# A helical minibinder against a hemerythrin-like protein

The starting design was a 72-residue helical minibinder set against a hemerythrin-like domain-containing protein from Betaproteobacteria. All structures and binding outcomes described here come from computation, not experiment.

Target sequence: MSALTWNEALAVDQPHIDATHREFVQLLGGVEAALESALEGDTATLGRALDDFITHSEAHFAQEDAWMLRVGFGAGHCHGTEHAQVLELMHEVRRRLQAQGDVQVVRQLVPALAQWFPIHAGSLDAGLAEAMRARGFDPDTGQMLKPPEAD

Starting binder: NDEAYLIAYFMAAMLAQRYKSGKARMSKEEAIEQMRRILPGMSEEEAEEMLSLSDDEFKEFMDKVKRFLAAQ

Modelled complex:
Amino acid sequence: MSALTWNEALAVDQPHIDATHREFVQLLGGVEAALESALEGDTATLGRALDDFITHSEAHFAQEDAWMLRVGFGAGHCHGTEHAQVLELMHEVRRRLQAQGDVQVVRQLVPALAQWFPIHAGSLDAGLAEAMRARGFDPDTGQMLKPPEAD
Amino acid sequence: NDEAYLIAYFMAAMLAQRYKSGKARMSKEEAIEQMRRILPGMSEEEAEEMLSLSDDEFKEFMDKVKRFLAAQ
């Protein structure tokens, strides 16, 4: 049983965000799958899965933070604050796994992120997707038809 | 256990922060509902108290939670 599976209710209808969110769900599932062998003593697989998930999340959140600025959201928006705080939690969980073999803290992280992610995506990422559409922002070229109001 | 509680508590506090920012359209009732969904053991009174902190009190609160997580 996966704590989080992809379903179309998670879509924010921006192809680049939705693709990255599918990867987020897949990699979180990879961490969850690795917990079985880690609870039996094989923590190396879990360590790699967690590191892959965190590395993806770092790039994922950084890209969204950059897009927030491009489409006119101010620095210090709660979207970016939430990203920073979730990463702090993920980094602490990784540290405890690496330093202490703490499989249980990773086991507790998975359902917490599974509950958090749909709430985050459905509100804050949906708002970003809407702004990207409104501006005509093309993530592939970095151009937009209607830049934020300068003055 | 304590660690599961603390992780979920941190996530609920992040939702409180979103509400307090005023930048996400969210009613207090919606914020309480989402916080309690993440941490079912949190009472409505506990959620309300967290949402009622001043900006300075909330910043100190979040800093304490982060330090406690790091000290584990």

The binder's first helix lay along a helical face of the target. Its Ile7, Phe10, Met11 and Met14 covered a largely nonpolar patch that included target Val86, Leu89, Leu113 and Trp116, while its Arg18 formed a salt bridge with target Glu82. Helix 2 reached target Ile119, and helix 4 and the tail ran past target Glu88, Arg95 and Arg96.

Each mutant was compared with the template, the best design up to that point. Mutations always refer to the binder.

## Helix 1 and its flanking contacts

The first mutant combined R18K with Q72E, and the modelled interaction got weaker. Lys18 kept the salt bridge to target Glu82 but lost the hydrogen bond to Ser123, perhaps because an amine bridges partners less readily than arginine's broad guanidinium group. In the tail, Glu72 only grazed target Arg96, against which glutamine had rested.

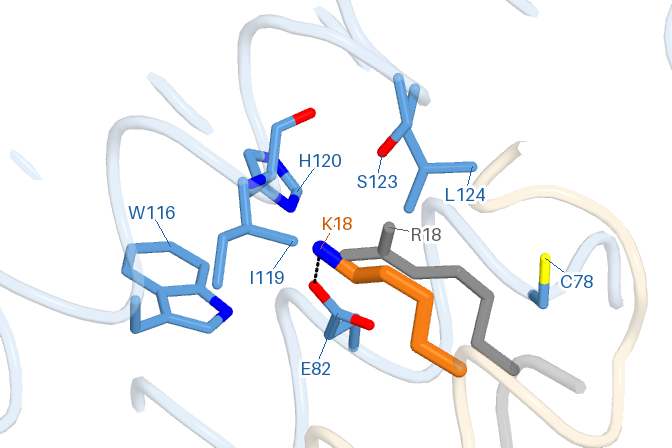
R18K near target Glu82, Ser123 and Leu124, with the old side chain in gray, the new one in orange and target residues in blue. Only one of the repeated predictions is pictured each time, with dashes for its possible hydrogen bonds; the description keeps to bonds found in a majority of the models.

I7L with K66N was predicted to be severely damaging. Leu7 retained its neighbours on the target and added Leu109, although binder Met11 lost touch with target Leu89. In helix 4, the short, neutral Asn66 gave up the salt bridge to target Glu88. Either change could have contributed.

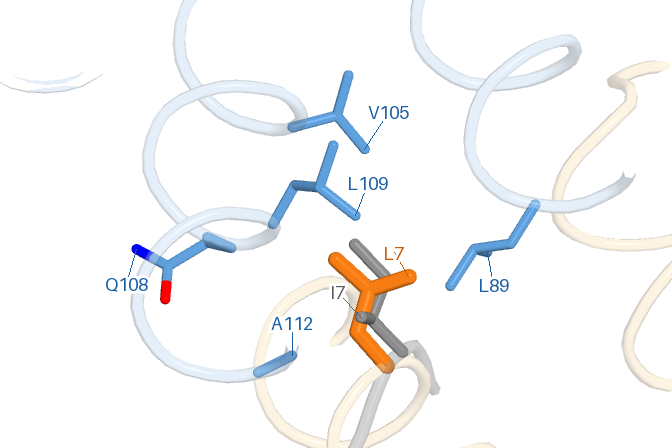
I7L among target Leu89, Val105, Gln108 and Leu109.

With L6I and G22Q, the modelled interaction became stronger, and this mutant became the template. Gln22 supplied a side chain at the end of helix 1 that rested against target Cys78, where glycine had made no lasting contact. Ile6 merely brushed target Gln108, but binder Glu3 and Ile7 gained backbone hydrogen bonds to that residue as Glu3 lost its salt bridge to Arg96. Both ends of the helix may have been better seated.

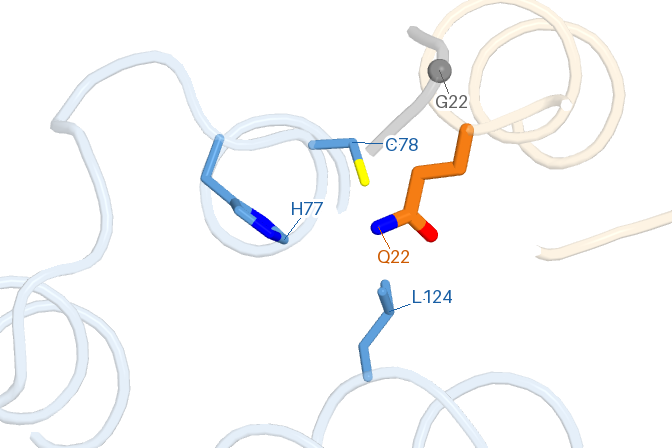
G22Q beside target His77, Cys78 and Leu124.

## The chain ends and helix 2

Y5N and Q72Y were predicted to be tolerated, with no clear gain, so the template stayed. Position 5 remained at the fringe of target Gln108. Tyr72 kept the contact with target Arg96 and added a backbone hydrogen bond to Gln100, while the new bonds to Gln108 disappeared.

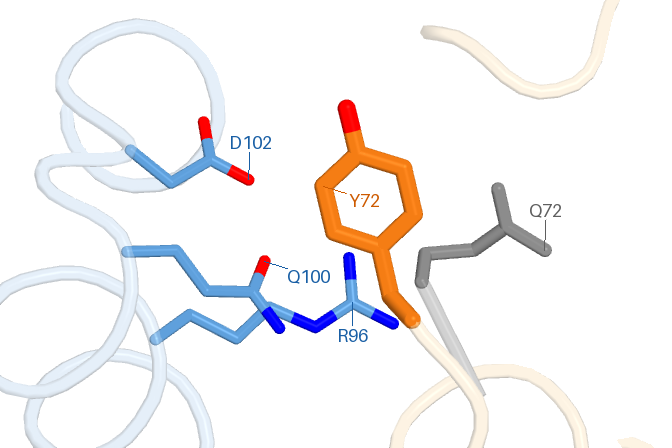
Q72Y near target Arg96, Gln100 and Asp102.

Pairing A8T with A70S weakened the modelled interaction. Thr8 made only glancing contact with target Gln108 and Ala112, and Ser70 lacked alanine's backbone hydrogen bond to target Arg95. Both new residues favor helices less than alanine does, which may have unsettled the local backbone.

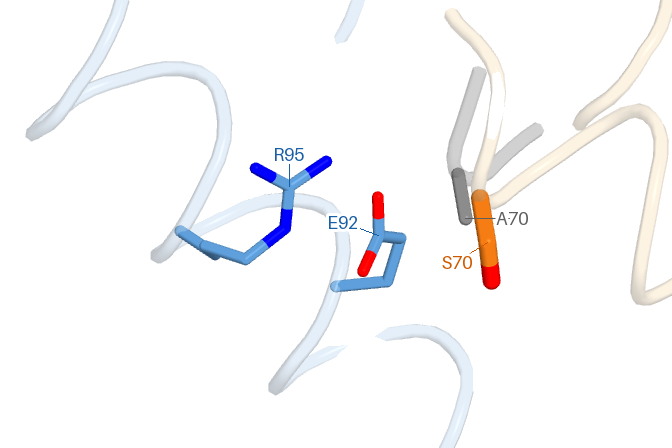
A70S beside target Glu92 and Arg95.

The mutant carrying A4H and Q34V was predicted to be damaging. His4, in the N-terminal loop, gained a backbone hydrogen bond to target Gln108, and Val34 in helix 2 leaned on target Ile119 as glutamine had. These contacts did not explain the decline.

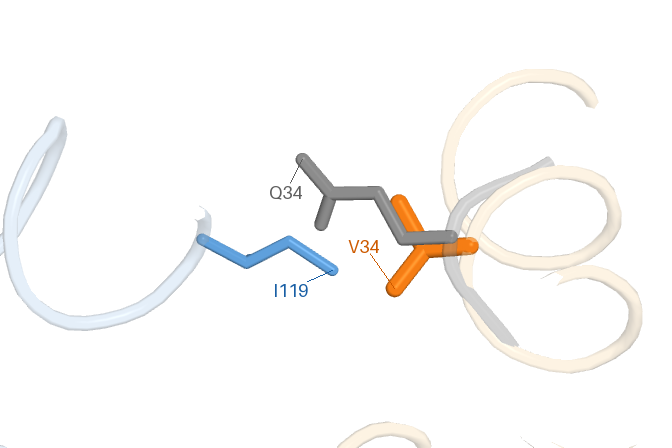
Q34V against target Ile119.

D2S together with I38V was predicted to be advantageous, and both were carried forward. Neither residue at position 2 held the target. In helix 2, Ile38 had met target Gln115, Trp116 and Ile119, whereas the smaller valine kept only Gln115 in this model. Binder Glu3 regained its salt bridge to target Arg96, a possible source of the gain that could not be assigned to either mutation.

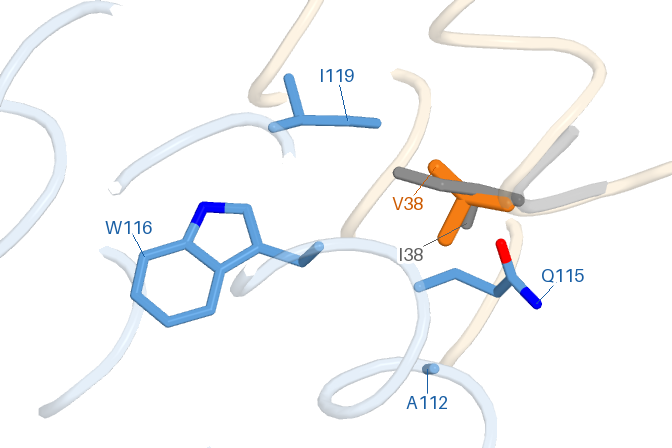
I38V near target Gln115, Trp116 and Ile119.

## Along the face of helix 1

M11Q and R18Y were predicted to be highly damaging, and the binder could no longer be placed reliably. Met11 had nestled among target Leu89, Ala112, Leu113 and Trp116, where a polar amide would probably shed water without finding hydrogen-bond partners. Tyrosine also lacked the charge with which Arg18 had paired with target Glu82. Without a dependable model, both explanations remained inferences.

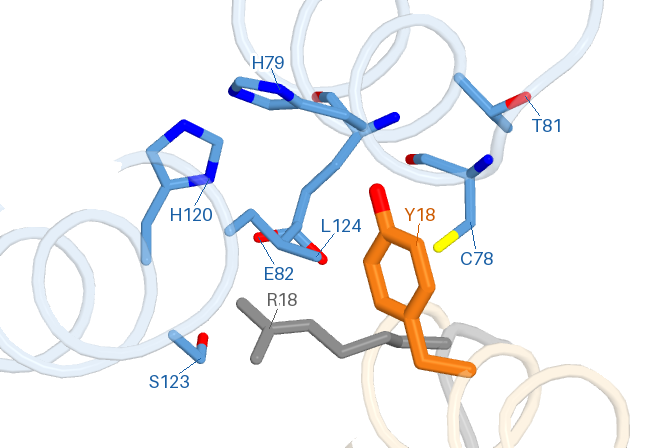
R18Y laid onto the template's pose, near target Glu82, His120, Ser123 and Leu124.

Y5R with Q22L left the modelled interaction essentially unchanged and was not adopted. Arg5 stayed peripheral, and Leu22 lay against target Cys78 as glutamine had. The contact at position 22 therefore seemed not to depend on an amide.

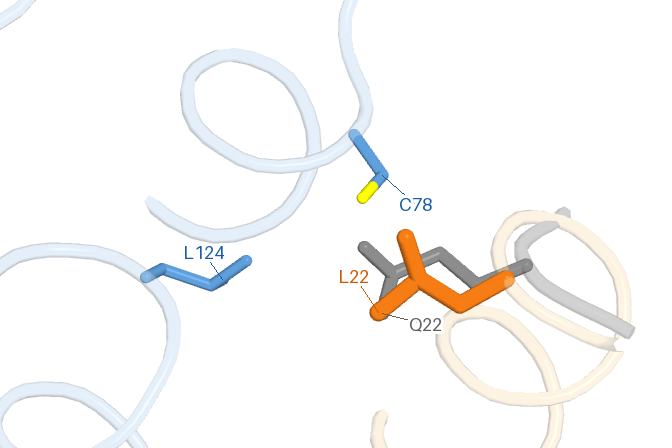
Q22L beside target Cys78 and Leu124.

After I7V and A8P, the modelled interaction grew stronger, making this mutant the template. Val7 lost target Val105 but kept Leu89, Gln108 and Leu109, along with the backbone hydrogen bond to Gln108. Pro8 pressed against Gln108, whereas alanine had only skimmed target Ala112. Proline disrupts the middle of a helix but often suits its first turn, so it may have steadied this end, though its effect was not separated from valine's.

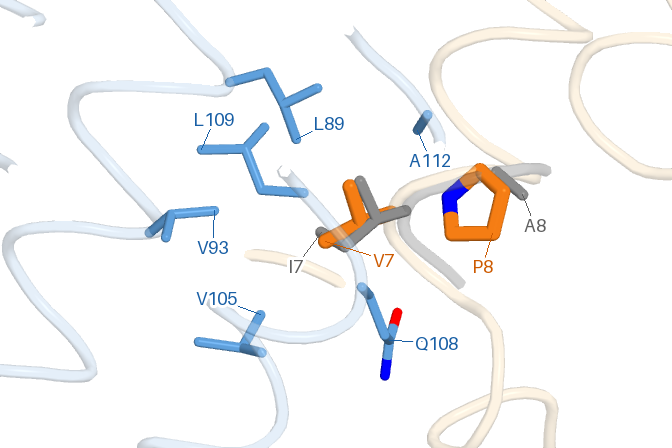
I7V and A8P near target Leu89, Gln108, Leu109 and Ala112.

## Helix 4 and the C-terminal tail

D63Q with K66L produced a weaker modelled interaction. Position 63 had no persistent target contact in either form. Leu66 still lay against target Glu88 but could not form a salt bridge. Together with the earlier asparagine mutant, this suggested that lysine's charge mattered here.

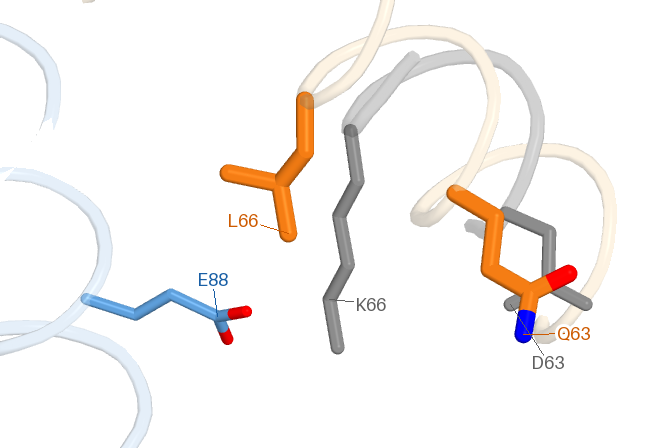
K66L and D63Q, with target Glu88.

R37A and Q72N were predicted to be neutral, leaving the template in place. Shortening Arg37 in helix 2 removed most of its contact with target Gln115 and Ile119. Asn72 no longer rested on target Arg96 but preserved the backbone hydrogen bonds that the tail now made to Arg95 and Gln100. The lost side-chain contacts appeared dispensable.

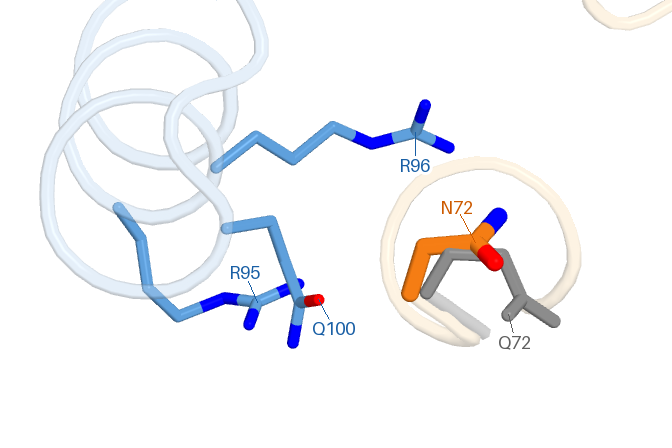
Q72N near target Arg95, Arg96 and Gln100.

Introducing L69D and Q72D was predicted to be damaging. Leu69 had covered target Leu89 and Glu92 and made a backbone hydrogen bond to Arg96. Neither aspartate stayed in contact with the target, and binder Phe68 took over the packing against Leu89 and Glu92. A carboxylate would plausibly be unwelcome between a leucine and a glutamate.

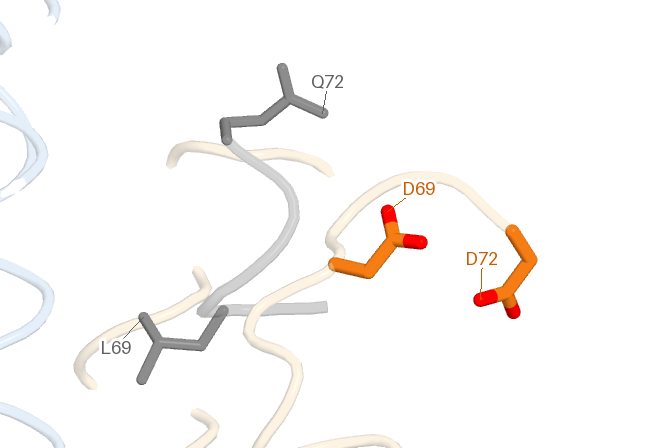
L69D and Q72D with the old binder laid onto the new pose, and no target residue close enough to be drawn.

## The polar rim and the helix it surrounds

The modelled interaction weakened with R18E and A70G. Glu18 kept a hydrogen bond to target Ser123 but put negative charge beside Glu82, probably turning attraction into repulsion. Gly70 lost the backbone hydrogen bond to target Arg95, and the binder's N-terminal region lost backbone bonds to Gln108.

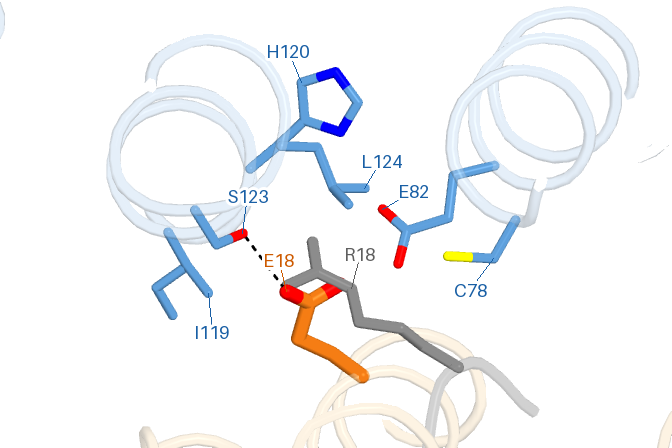
R18E near target Glu82, Ile119 and Ser123.

For R18S and A70W, the modelled interaction was much weaker. Ser18 hydrogen-bonded to target Glu82 but lost the salt bridge and the contacts with Ser123 and Leu124. Trp70 spread over target Glu88, Leu89 and Glu92 while giving up the bond to Arg95, and backbone bonds to Gln108 were again lost. The added bulk may have shifted the binder.

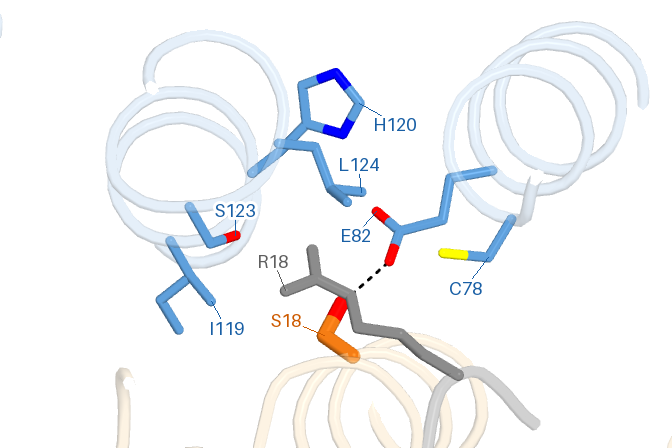
R18S near target Glu82, Ser123 and Leu124.

E3D plus L15F was predicted to be tolerated, and the template was retained. Asp3 kept the salt bridge to target Arg96 but came close to the like-charged Asp102. Phe15 added target Trp116 to leucine's contact with Ile119, while binder Gln17 lost its hydrogen bond to target Gln85. Gains and losses may have cancelled.

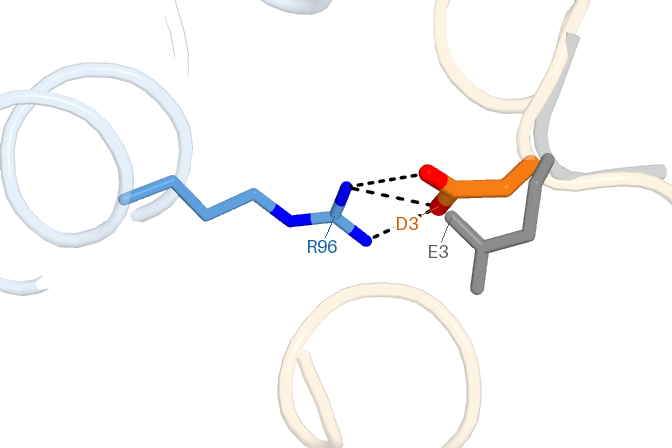
E3D beside target Arg96.

Q34E and Q72Y made no appreciable difference to the modelled interaction and were not kept. Glu34 still rested on target Ile119, probably through the methylene groups it shares with glutamine. Tyr72 kept the backbone hydrogen bonds to target Arg95 and Gln100, which require no particular side chain.

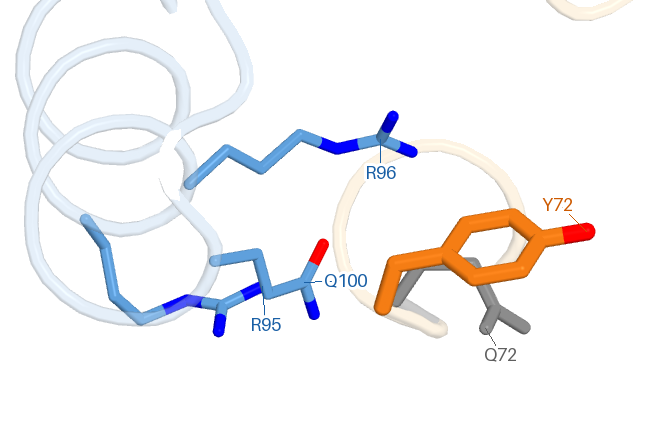
Q72Y near target Arg95, Arg96 and Gln100.

M14K with Q17L was predicted to be severely damaging, and no trustworthy binding arrangement emerged. Met14 had fitted among target Glu82, Gln85, Val86 and Trp116. Despite the nearby glutamate, lysine would probably have buried its charge against nonpolar groups. Leu17, for its part, could not reproduce glutamine's hydrogen bond to Gln85.

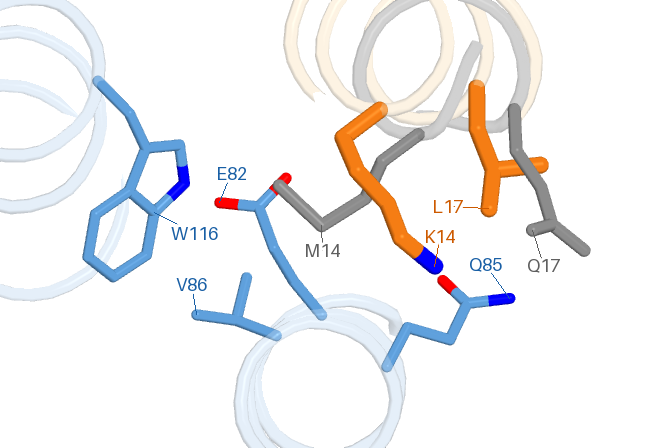
M14K and Q17L near target Glu82, Gln85, Val86 and Trp116.

## The assembled interface

The best design carried D2S, L6I, I7V, A8P, G22Q and I38V. Its modelled interaction was far stronger than the starting design's, and its interface was predicted with confidence.

Final binder: NSEAYIVPYFMAAMLAQRYKSQKARMSKEEAIEQMRRVLPGMSEEEAEEMLSLSDDEFKEFMDKVKRFLAAQ

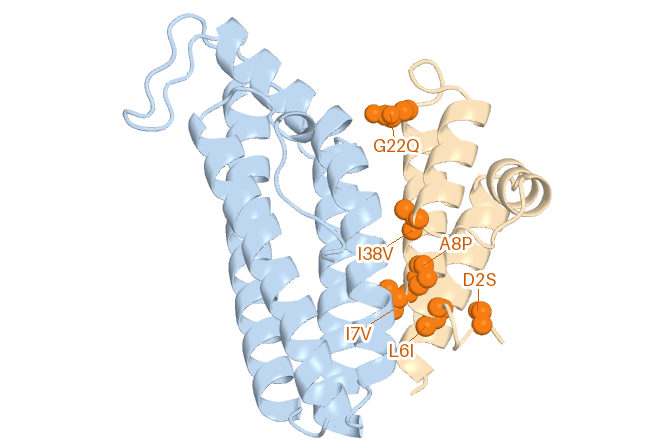
The final complex, with the target in pale blue, the binder in pale orange and side chains that differ from the start as orange spheres.

Because mutations came in pairs, preferences at single positions remained inferences. The predictions favored a nonpolar stripe on binder helix 1, made of Val7, Phe10, Met11 and Met14, over the target patch around Leu89 and Trp116, with binder Leu69 closing in from helix 4. Around that core they favored Arg18 facing target Glu82 and Ser123, Lys66 facing Glu88, and Gln17 facing Gln85.

At the edges, the favored design had Pro8 and its neighbouring backbone against target Gln108, a compact Val38 near Gln115, glutamine or leucine at position 22 against Cys78, and Ala70 with its backbone bonded to Arg95. Binder positions 5 and 37 appeared permissive, as did position 72 for the neutral residues tried. The predictions argued against polar or charged replacements at positions 11, 14 and 69, removing the positive charge at 18 or 66, and replacing Ala70. Even lysine at position 18 appeared to fall short of arginine.